# Swapping residues in an antibody against ThiS

The starting design was an antibody Fv directed at the bacterial sulfur carrier protein ThiS. It was modelled with the target's C-terminal tail between VH and VL.

Target sequence: MKILLNNRSEFFDADCLTISEIMESKSFKFRMLVVRLNDKLVKKEDYDTTPVKEGDDLKIIHLVSGG

Starting design: VH: EVQLLESGGGLEQPGGSLRLSCVVSGFYSDVDTANWVRQAPGKGLEWVAIILLLINEKYHADSVKGRFTISRDDSKNTLFLQMNNLRAEDTAVYYCTTGAQLSDSDVKVFWGQGTLVTVSS VL: DIVMTQSPLSLPVSPGEPASISCRSTQSLLDDGYNYLDWYLQKPGQSPQLLIYLASNRDSGVPDRFSGSGSGTYFTLKISRVEAEDFGVYYCVQIHNFRSTFGQGTKLEIK

Modelled complex:
């Protein structure tokens, strides 16, 4: 499938992945402050069960040092 | 690499306005957050505002809320701080800073050189 | 807001000696196995530079004489042997939420 991940086109060799599976694939192992799928907030408790599919717009935002 | 250049500082009277700019140069496109941080002469660091660049969400310190606004020009890789109703206690060097965390072990943080804002009668 | 308190505020040391700086927060910075606390150094006349992120990770290019430790509400930065380029003001900062807060700073100075 092909999706937007943080405004970049990304390809995954699967028809569907959960948000958790995408995070594992990208080595996102630190705290995620905000996750939005197609402009809708996804809570941490739903990461394991929320499917991401072809053409979806996924944004995963980390809090980074810099004040 | 990535460089941040602040401008727009200067001398202003109380109640006046200034607009600070921060130009982000280089091809580093994975910036997650941007901040303004200030330092009054001889004092410590104080966070002023943050923008979450991917979703355009903005937060401001209580000391500046309603007076200062962080913003971004998407077309010019430029961050702004609009400063209205200036007070003497706003006198400081203002830094812009950007950050991205690419993995647990790969963090990129950049700070500008700062621009001085002086507010006095 | 989360208040960050550093100790000491001034630390005179001679080059070659160890140094230790502490930082306390009014709320736990531990979440999902990570401590959301960073350490900065501001050398005279310069912008702040990142030293340690997430309590214990050295930023790229930071010498291994710098180490960070601690968890929850109490954190320590240690310099095993102070070098001439290490003098300046050290800040801890919490990044546990969008409203970052800095400690007051610790001035490391020649004595």
């Amino acid at each position: 499938m092909k999706i937007l991940l943080n405004n970049r086109s990304e390809f995954f060799d699967a028809d569907c992945l959960t948000i958790s599976e995408i995070m594992e694939s990208k080595s996102f192992k630190f705290r995620m402050l905000v996750v939005r799928l197609n402009d809708k907030l996804v809570k941490k408790e739903d990461y394991d069960t929320t499917p991401v599919k072809e053409g979806d717009d996924l944004k995963i935002i980390h809090l980074v040092s810099g004040g | 690499e990535v460089q941040l250049l602040e401008s727009g500082g200067g001398l202003e009277q109380p109640g006046g306005s200034l607009r600070l700019s921060c130009v982000v140069s280089g091809f580093y496109s994975d910036v997650d957050t941007a901040n303004w941080v200030r330092q009054a002469p001889g004092k410590g660091l104080e966070w002023v505002a943050i923008i979450l660049l991917l979703i355009n969400e903005k937060y401001h310190a209580d000391s500046v809320k309603g007076r200062f606004t962080i913003s971004r020009d998407d077309s010019k890789n430029t961050l702004f701080l609009q400063m209205n109703n200036l007070r003497a206690e706003d006198t400081a060097v203002y830094y812009c800073t950007t950050g991205a965390q690419l993995s647990d072990s790969d963090v990129k943080v950049f700070w500008g050189q700062g621009t001085l804002v002086t507010v006095s009668s | 807001d989360i208040v960050m308190t550093q100790s000491p505020l001034s630390l005179p040391v001679s080059p070659g000696e160890p140094a230790s700086i502490s930082c306390r927060s009014t709320q736990s910075l531990l979440d999902d196995g990570y401590n959301y606390l960073d350490w900065y150094l501001q050398k005279p006349g310069q912008s702040p530079q990142l030293l340690i992120y997430l309590a214990s990770n050295r930023d790229s290019g930071v010498p291994d004489r710098f180490s960070g430790s601690g968890s929850g509400t109490y954190f320590t930065l240690k310099i095993s042997r102070v070098e001439a380029e290490d003098f300046g003001v050290y800040y801890c900062v919490q990044i546990h939420n969008f409203r970052s807060t800095f400690g007051q700073g610790t001035k490391l100075e020649i004595k």

Numbering runs sequentially along each chain, and residues without a VH or VL label belong to the target. VH N35, T97 and W111 and VL D38, Y40 and S100 surrounded the tail, S65 to G67. VH L54 and I55 rested against strand residue I61, while VL Y34 and Y36 met the K29 to R31 loop. Salt bridges joined VH D30 to R8, VH E57 to R36, and VL D32 to K44.

Every structure and effect described here came from computational prediction, not measurement. Each candidate was compared with the incumbent, the best design up to that point.

## VH L54->V + VH G99->L + VL N97->G

Predicted binding was reduced. VH L54 had lain against N6 and I61, while VH G99 grazed V64 and VL N97 grazed L63. Valine shortens the reach and leucine adds bulk near the tail, but the candidate could not be placed reliably, leaving the cause open.

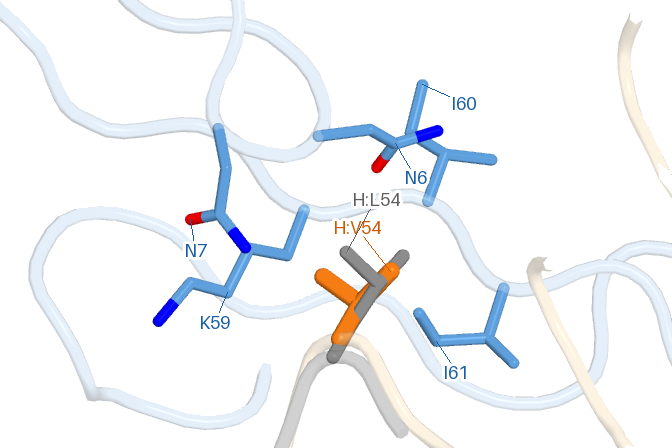
VH L54->V near N6 and I61, with the old side chain gray, the new one orange and target residues blue. In every panel, a dashed line is a polar contact in that particular model; the text follows the consensus of the predictions, so the two can differ.

## VH D30->N + VH D32->E + VH D104->E

These swaps were predicted to be tolerated, with no clear gain, and the incumbent stayed. Neutral VH N30 lost the salt bridge to R8, while the longer VH E32 hydrogen-bonded to the side chain and backbone of H62. VH E104 touched F30 instead of K29. Gains and losses may have cancelled.

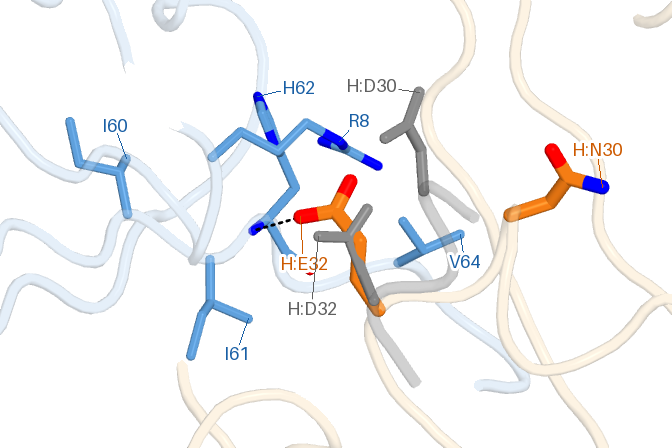
VH D32->E and VH D30->N with R8, I61 and H62.

## VL Y34->R + VL Y36->F + VL S100->D

This combination was predicted to be damaging. VL Y34 had covered K29 and F30, VL Y36 had met R31, and VL S100 had hydrogen-bonded to the backbone of G67. No dependable arrangement emerged. Arginine beside a basic loop, or aspartate near the terminal carboxylate, might have been repelled.

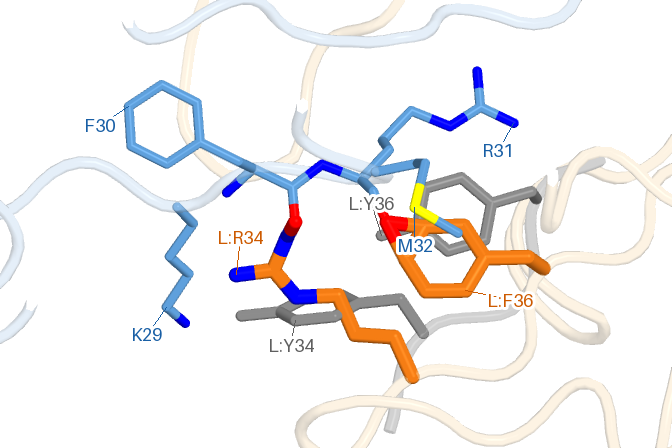
VL Y34->R and VL Y36->F beside K29, F30 and R31.

## VH I55->D + VH E57->W + VL Y36->D

Predicted binding fell, and the docking was uncertain. The swaps put a charge where VH I55 had met I61 and R36, removed the acid paired with R36, and took the VL ring away from R31. Any of these could have mattered.

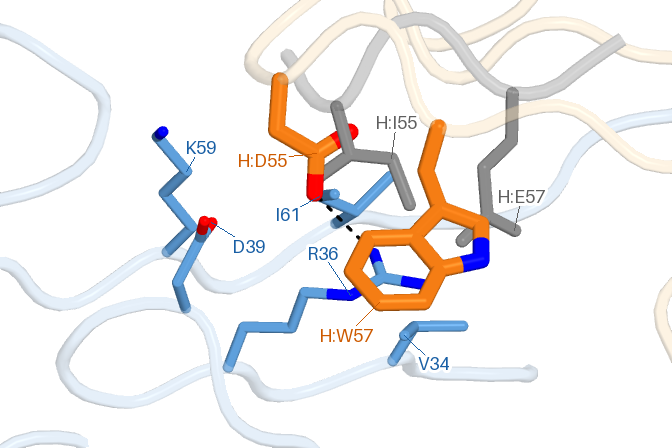
VH I55->D and VH E57->W near R36, K59 and I61.

## VH D30->S + VH I55->V + VH G99->R

The candidate had reduced predicted binding and no trustworthy placement. Serine could not keep the R8 salt bridge, valine offered I61 less surface, and arginine introduced a long, charged side chain near V64. Their effects could not be separated.

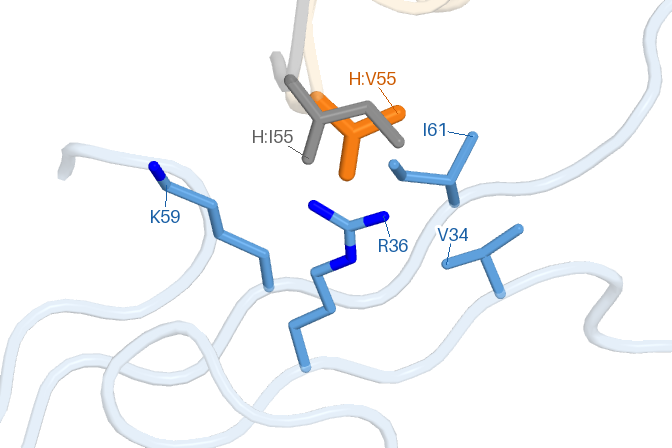
VH I55->V laid onto the earlier design's pose, near V34, R36 and I61.

## VH L54->V + VH T97->F + VL N97->V

Together these were predicted to be damaging, and the complex was poorly defined. VH T97 had sat against G66, where a phenyl ring might crowd the tail. Both candidates carrying VH V54 lost ground, but both also changed VL N97 near L63, so neither position could be singled out.

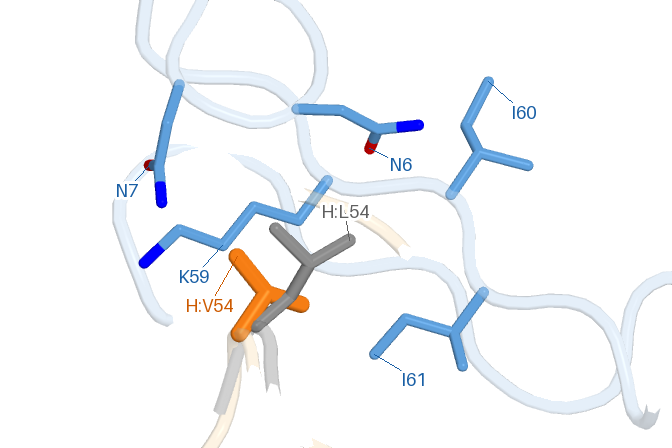
VH L54->V laid onto the earlier design's pose, beside N6, K59 and I61.

## VH D32->E + VH I55->W + VL D31->Y

Predicted binding improved, and this became the incumbent. In a shifted pose, VH W55 extended isoleucine's contacts with R36 and I61 to V34, K59 and I60, hydrogen-bonding to N6, N7 and the I60 backbone. Tryptophan's broad ring and NH donor plausibly suited this partly polar surface.

VH E32 again engaged H62, and VL Y31 reached K43 where aspartate had made no lasting contact. VH E57 gained a salt bridge to K59, while VL D32 lost its own to K44. The credit belonged to the set.

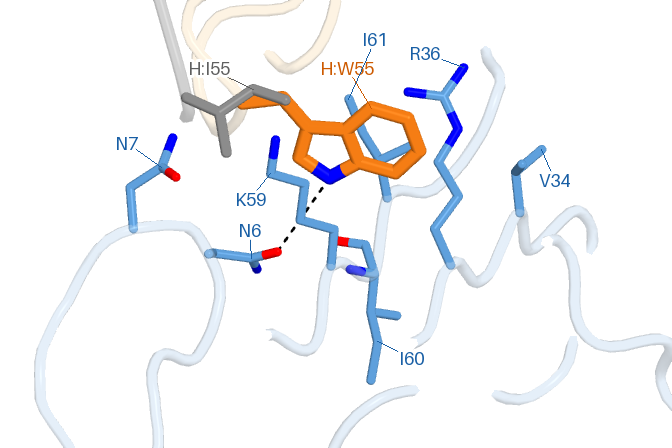
VH I55->W among N6, V34, R36, K59 and I61, with the old binder laid onto the new pose.

## VH W55->I + VH A100->P + VH D104->E

Predicted binding was sharply reduced, with no reliable model of the complex. The swaps removed tryptophan's broad footprint, put a rigid proline near V64, and lengthened VH D104, whose backbone had hydrogen-bonded to R31. Losing the ring or constraining CDR-H3 could each have contributed.

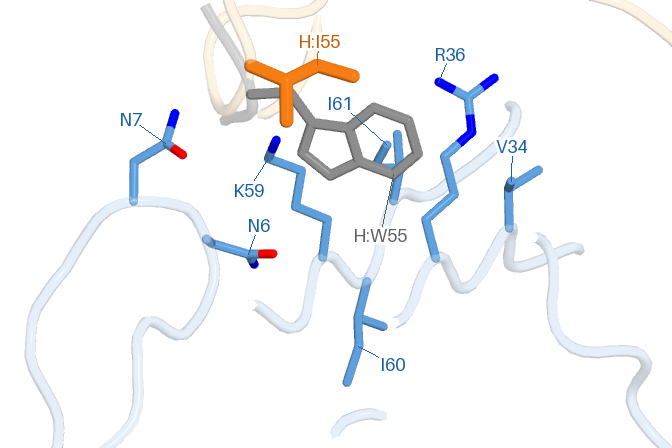
VH W55->I with N6, V34, R36, I60 and I61.

## VH E32->Q + VH W55->I + VH Q101->P

Predicted binding was essentially unchanged, so the incumbent remained. VH Q32 preserved the hydrogen bonds to H62, suggesting they needed no charge. VH I55 touched only K59 and I61, and VH P101 loosened its position's contact with H62. The pose shifted, restoring the salt bridge from VH D30 to R8 and bringing VH T33 against L63, which perhaps compensated. Tryptophan was therefore dispensable in this setting.

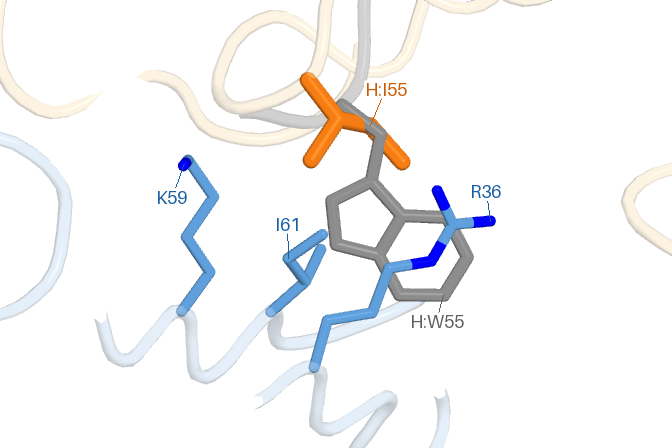
VH W55->I near R36, K59 and I61, with the old binder laid onto the new pose.

## VH T33->P + VH L54->I + VL D38->Y

The swaps were predicted to be damaging. Proline gave up the hydrogen bond from VH T33 to the V64 backbone, and VL Y38 bonded there instead of to S65. VH I54 sat closer to N6 and I61, but VH E32 lost its bond to the H62 backbone and VH E57 its bridge to K59. The polar losses may have outweighed the added packing.

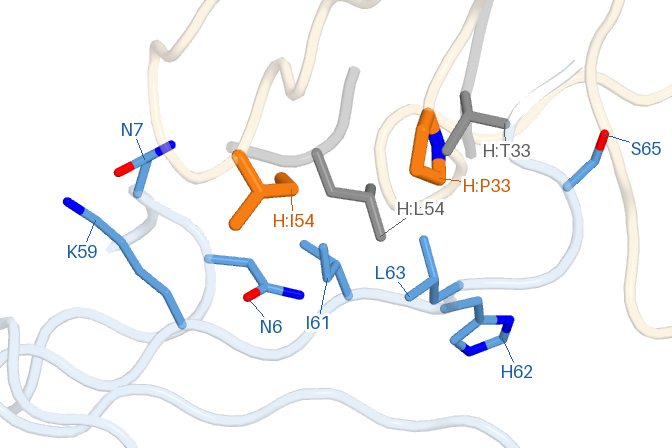
VH L54->I and VH T33->P near N6, I61, H62 and L63.

## VH T97->S + VH G99->D + VL F98->Y

Predicted binding declined as the pose shifted. VH D99 made new hydrogen bonds to V64 and S65, and VL Y98 kept the L63 contact. However, VH S97 and N35 both lost their hold on G66. Burying an acid may have cost more than its hydrogen bonds returned.

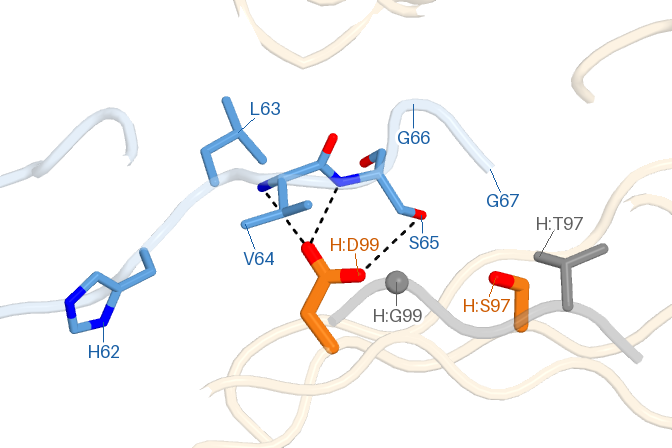
VH G99->D and VH T97->S along V64, S65, G66 and G67.

## VH S105->D + VL Y34->L + VL Y36->T

This set was predicted to be advantageous and was carried forward. The VL tyrosines had touched R31 and L63; their smaller replacements both met M32, as VL Y31 now did, although VL L54 lost that contact. A compact, largely nonpolar cradle plausibly suited methionine. VH D105, like serine, only brushed R31, though its charge was complementary.

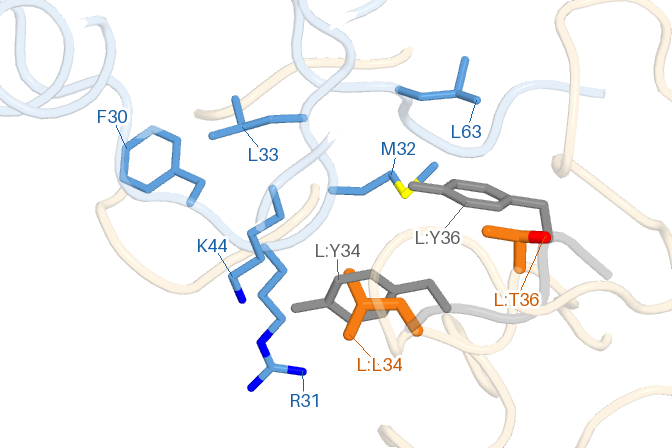
VL Y34->L and VL Y36->T around R31, M32 and L63.

## VH K58->E + VH D104->E + VL V93->Y

Predicted binding improved, giving a new incumbent. Direct contacts explained little: VH position 58 stayed clear of the target, VH E104 skimmed K29 to R31, and VL Y93 skimmed S65 and G66. Nearby, VH T33 gained contacts with I61 and G67, while VH T97 lost its hydrogen bond to G66. Extra negative charge may have suited the target's basic face.

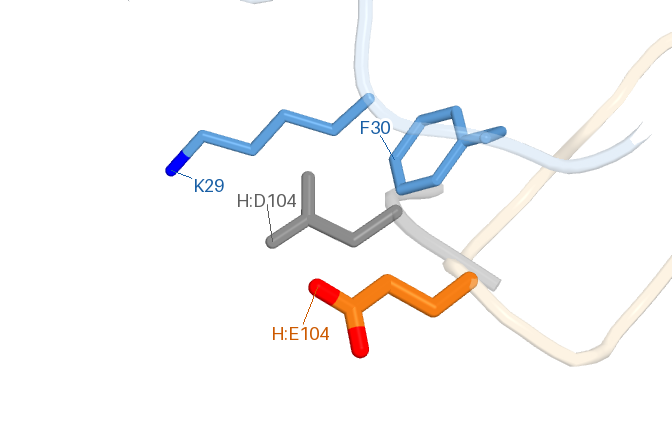
VH D104->E beside K29 and F30.

## VH E32->Q + VH W55->I + VH Q101->P

On this incumbent, the same trio seen earlier was predicted to be severely damaging. VH I55 lost tryptophan's contacts with V34, R36 and I60. VH Q32 no longer bonded to the H62 backbone and, like VH T33 and L54, left I61. VH P101 added contacts with H62 and V64, but the earlier compensating shift did not recur. Tolerance evidently depended on the background.

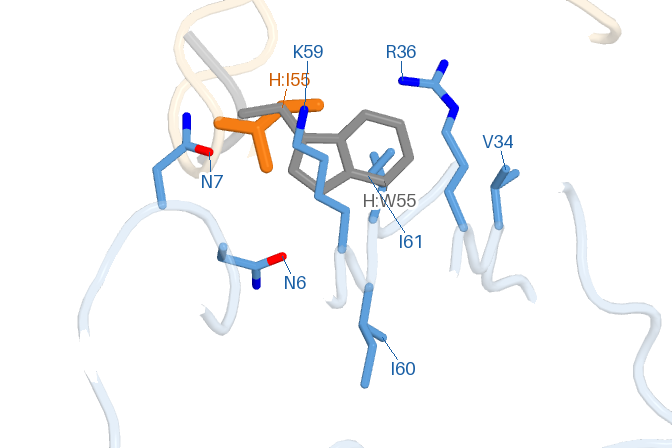
VH W55->I among V34, R36, K59, I60 and I61.

## VH S103->F + VL Y31->I + VL H96->I

Predicted binding dropped steeply. VL I31 kept M32 but lost tyrosine's contact with V34, while VH F103 and VL I96 gave up light contacts with F30 and L63. VH W55 also lost its hydrogen bonds to N7 and I60, suggesting that the disturbance spread across the interface.

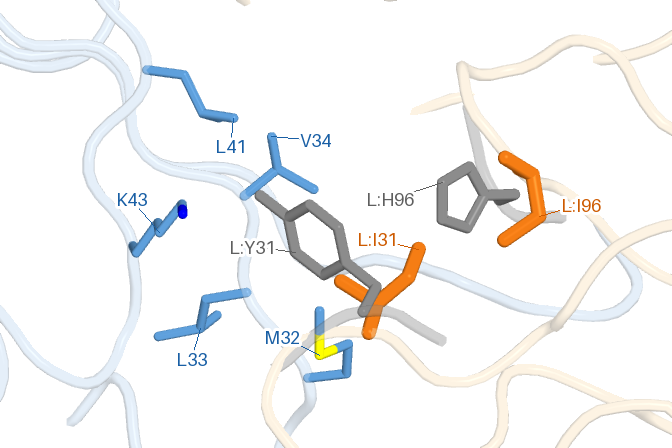
VL Y31->I and VL H96->I near M32, L33 and V34.

## The resulting design

The best design carried VH D32->E + I55->W + K58->E + D104->E + S105->D and VL D31->Y + Y34->L + Y36->T + V93->Y. Its predicted binding was far better than at the start, though its modelled interface was only moderately certain.

Final design: VH: EVQLLESGGGLEQPGGSLRLSCVVSGFYSDVETANWVRQAPGKGLEWVAIILLLWNEEYHADSVKGRFTISRDDSKNTLFLQMNNLRAEDTAVYYCTTGAQLSEDDVKVFWGQGTLVTVSS VL: DIVMTQSPLSLPVSPGEPASISCRSTQSLLYDGLNTLDWYLQKPGQSPQLLIYLASNRDSGVPDRFSGSGSGTYFTLKISRVEAEDFGVYYCYQIHNFRSTFGQGTKLEIK

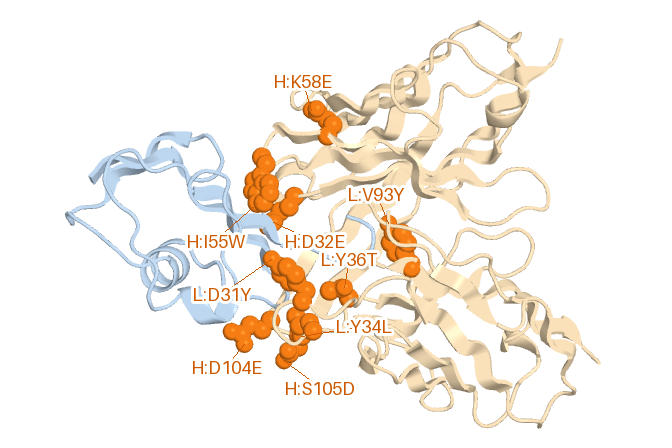
The whole final complex, with the target pale blue, the binder pale orange and side chains that differ from the start as orange spheres.

## What ThiS wants from a binder

Because swaps came in groups, these preferences were inferred. The predictions favored a broad aromatic at VH 55 across V34, R36 and K59 to I61, supported by leucines at VH 52 and 54, and a long hydrogen-bonding side chain at VH 32 for H62. Around M32 and V34, they favored tyrosine at VL 31 with smaller residues at VL 34 and 36, while VL F98 covered V34, I61 and L63. Acids suited the basic residues, with VH E57 bridging R36 and K59, and VH D105 bridging R31 in the final model.

The tail was held by compact polar residues, notably VH T33, N35 and T97 and VL D38, alongside VL Y40. The predictions argued for caution with bulk or charge at VH 99, with replacing those tail contacts, and with trading away the rings at VH 55 and VL 31 once the surrounding interface had formed around them.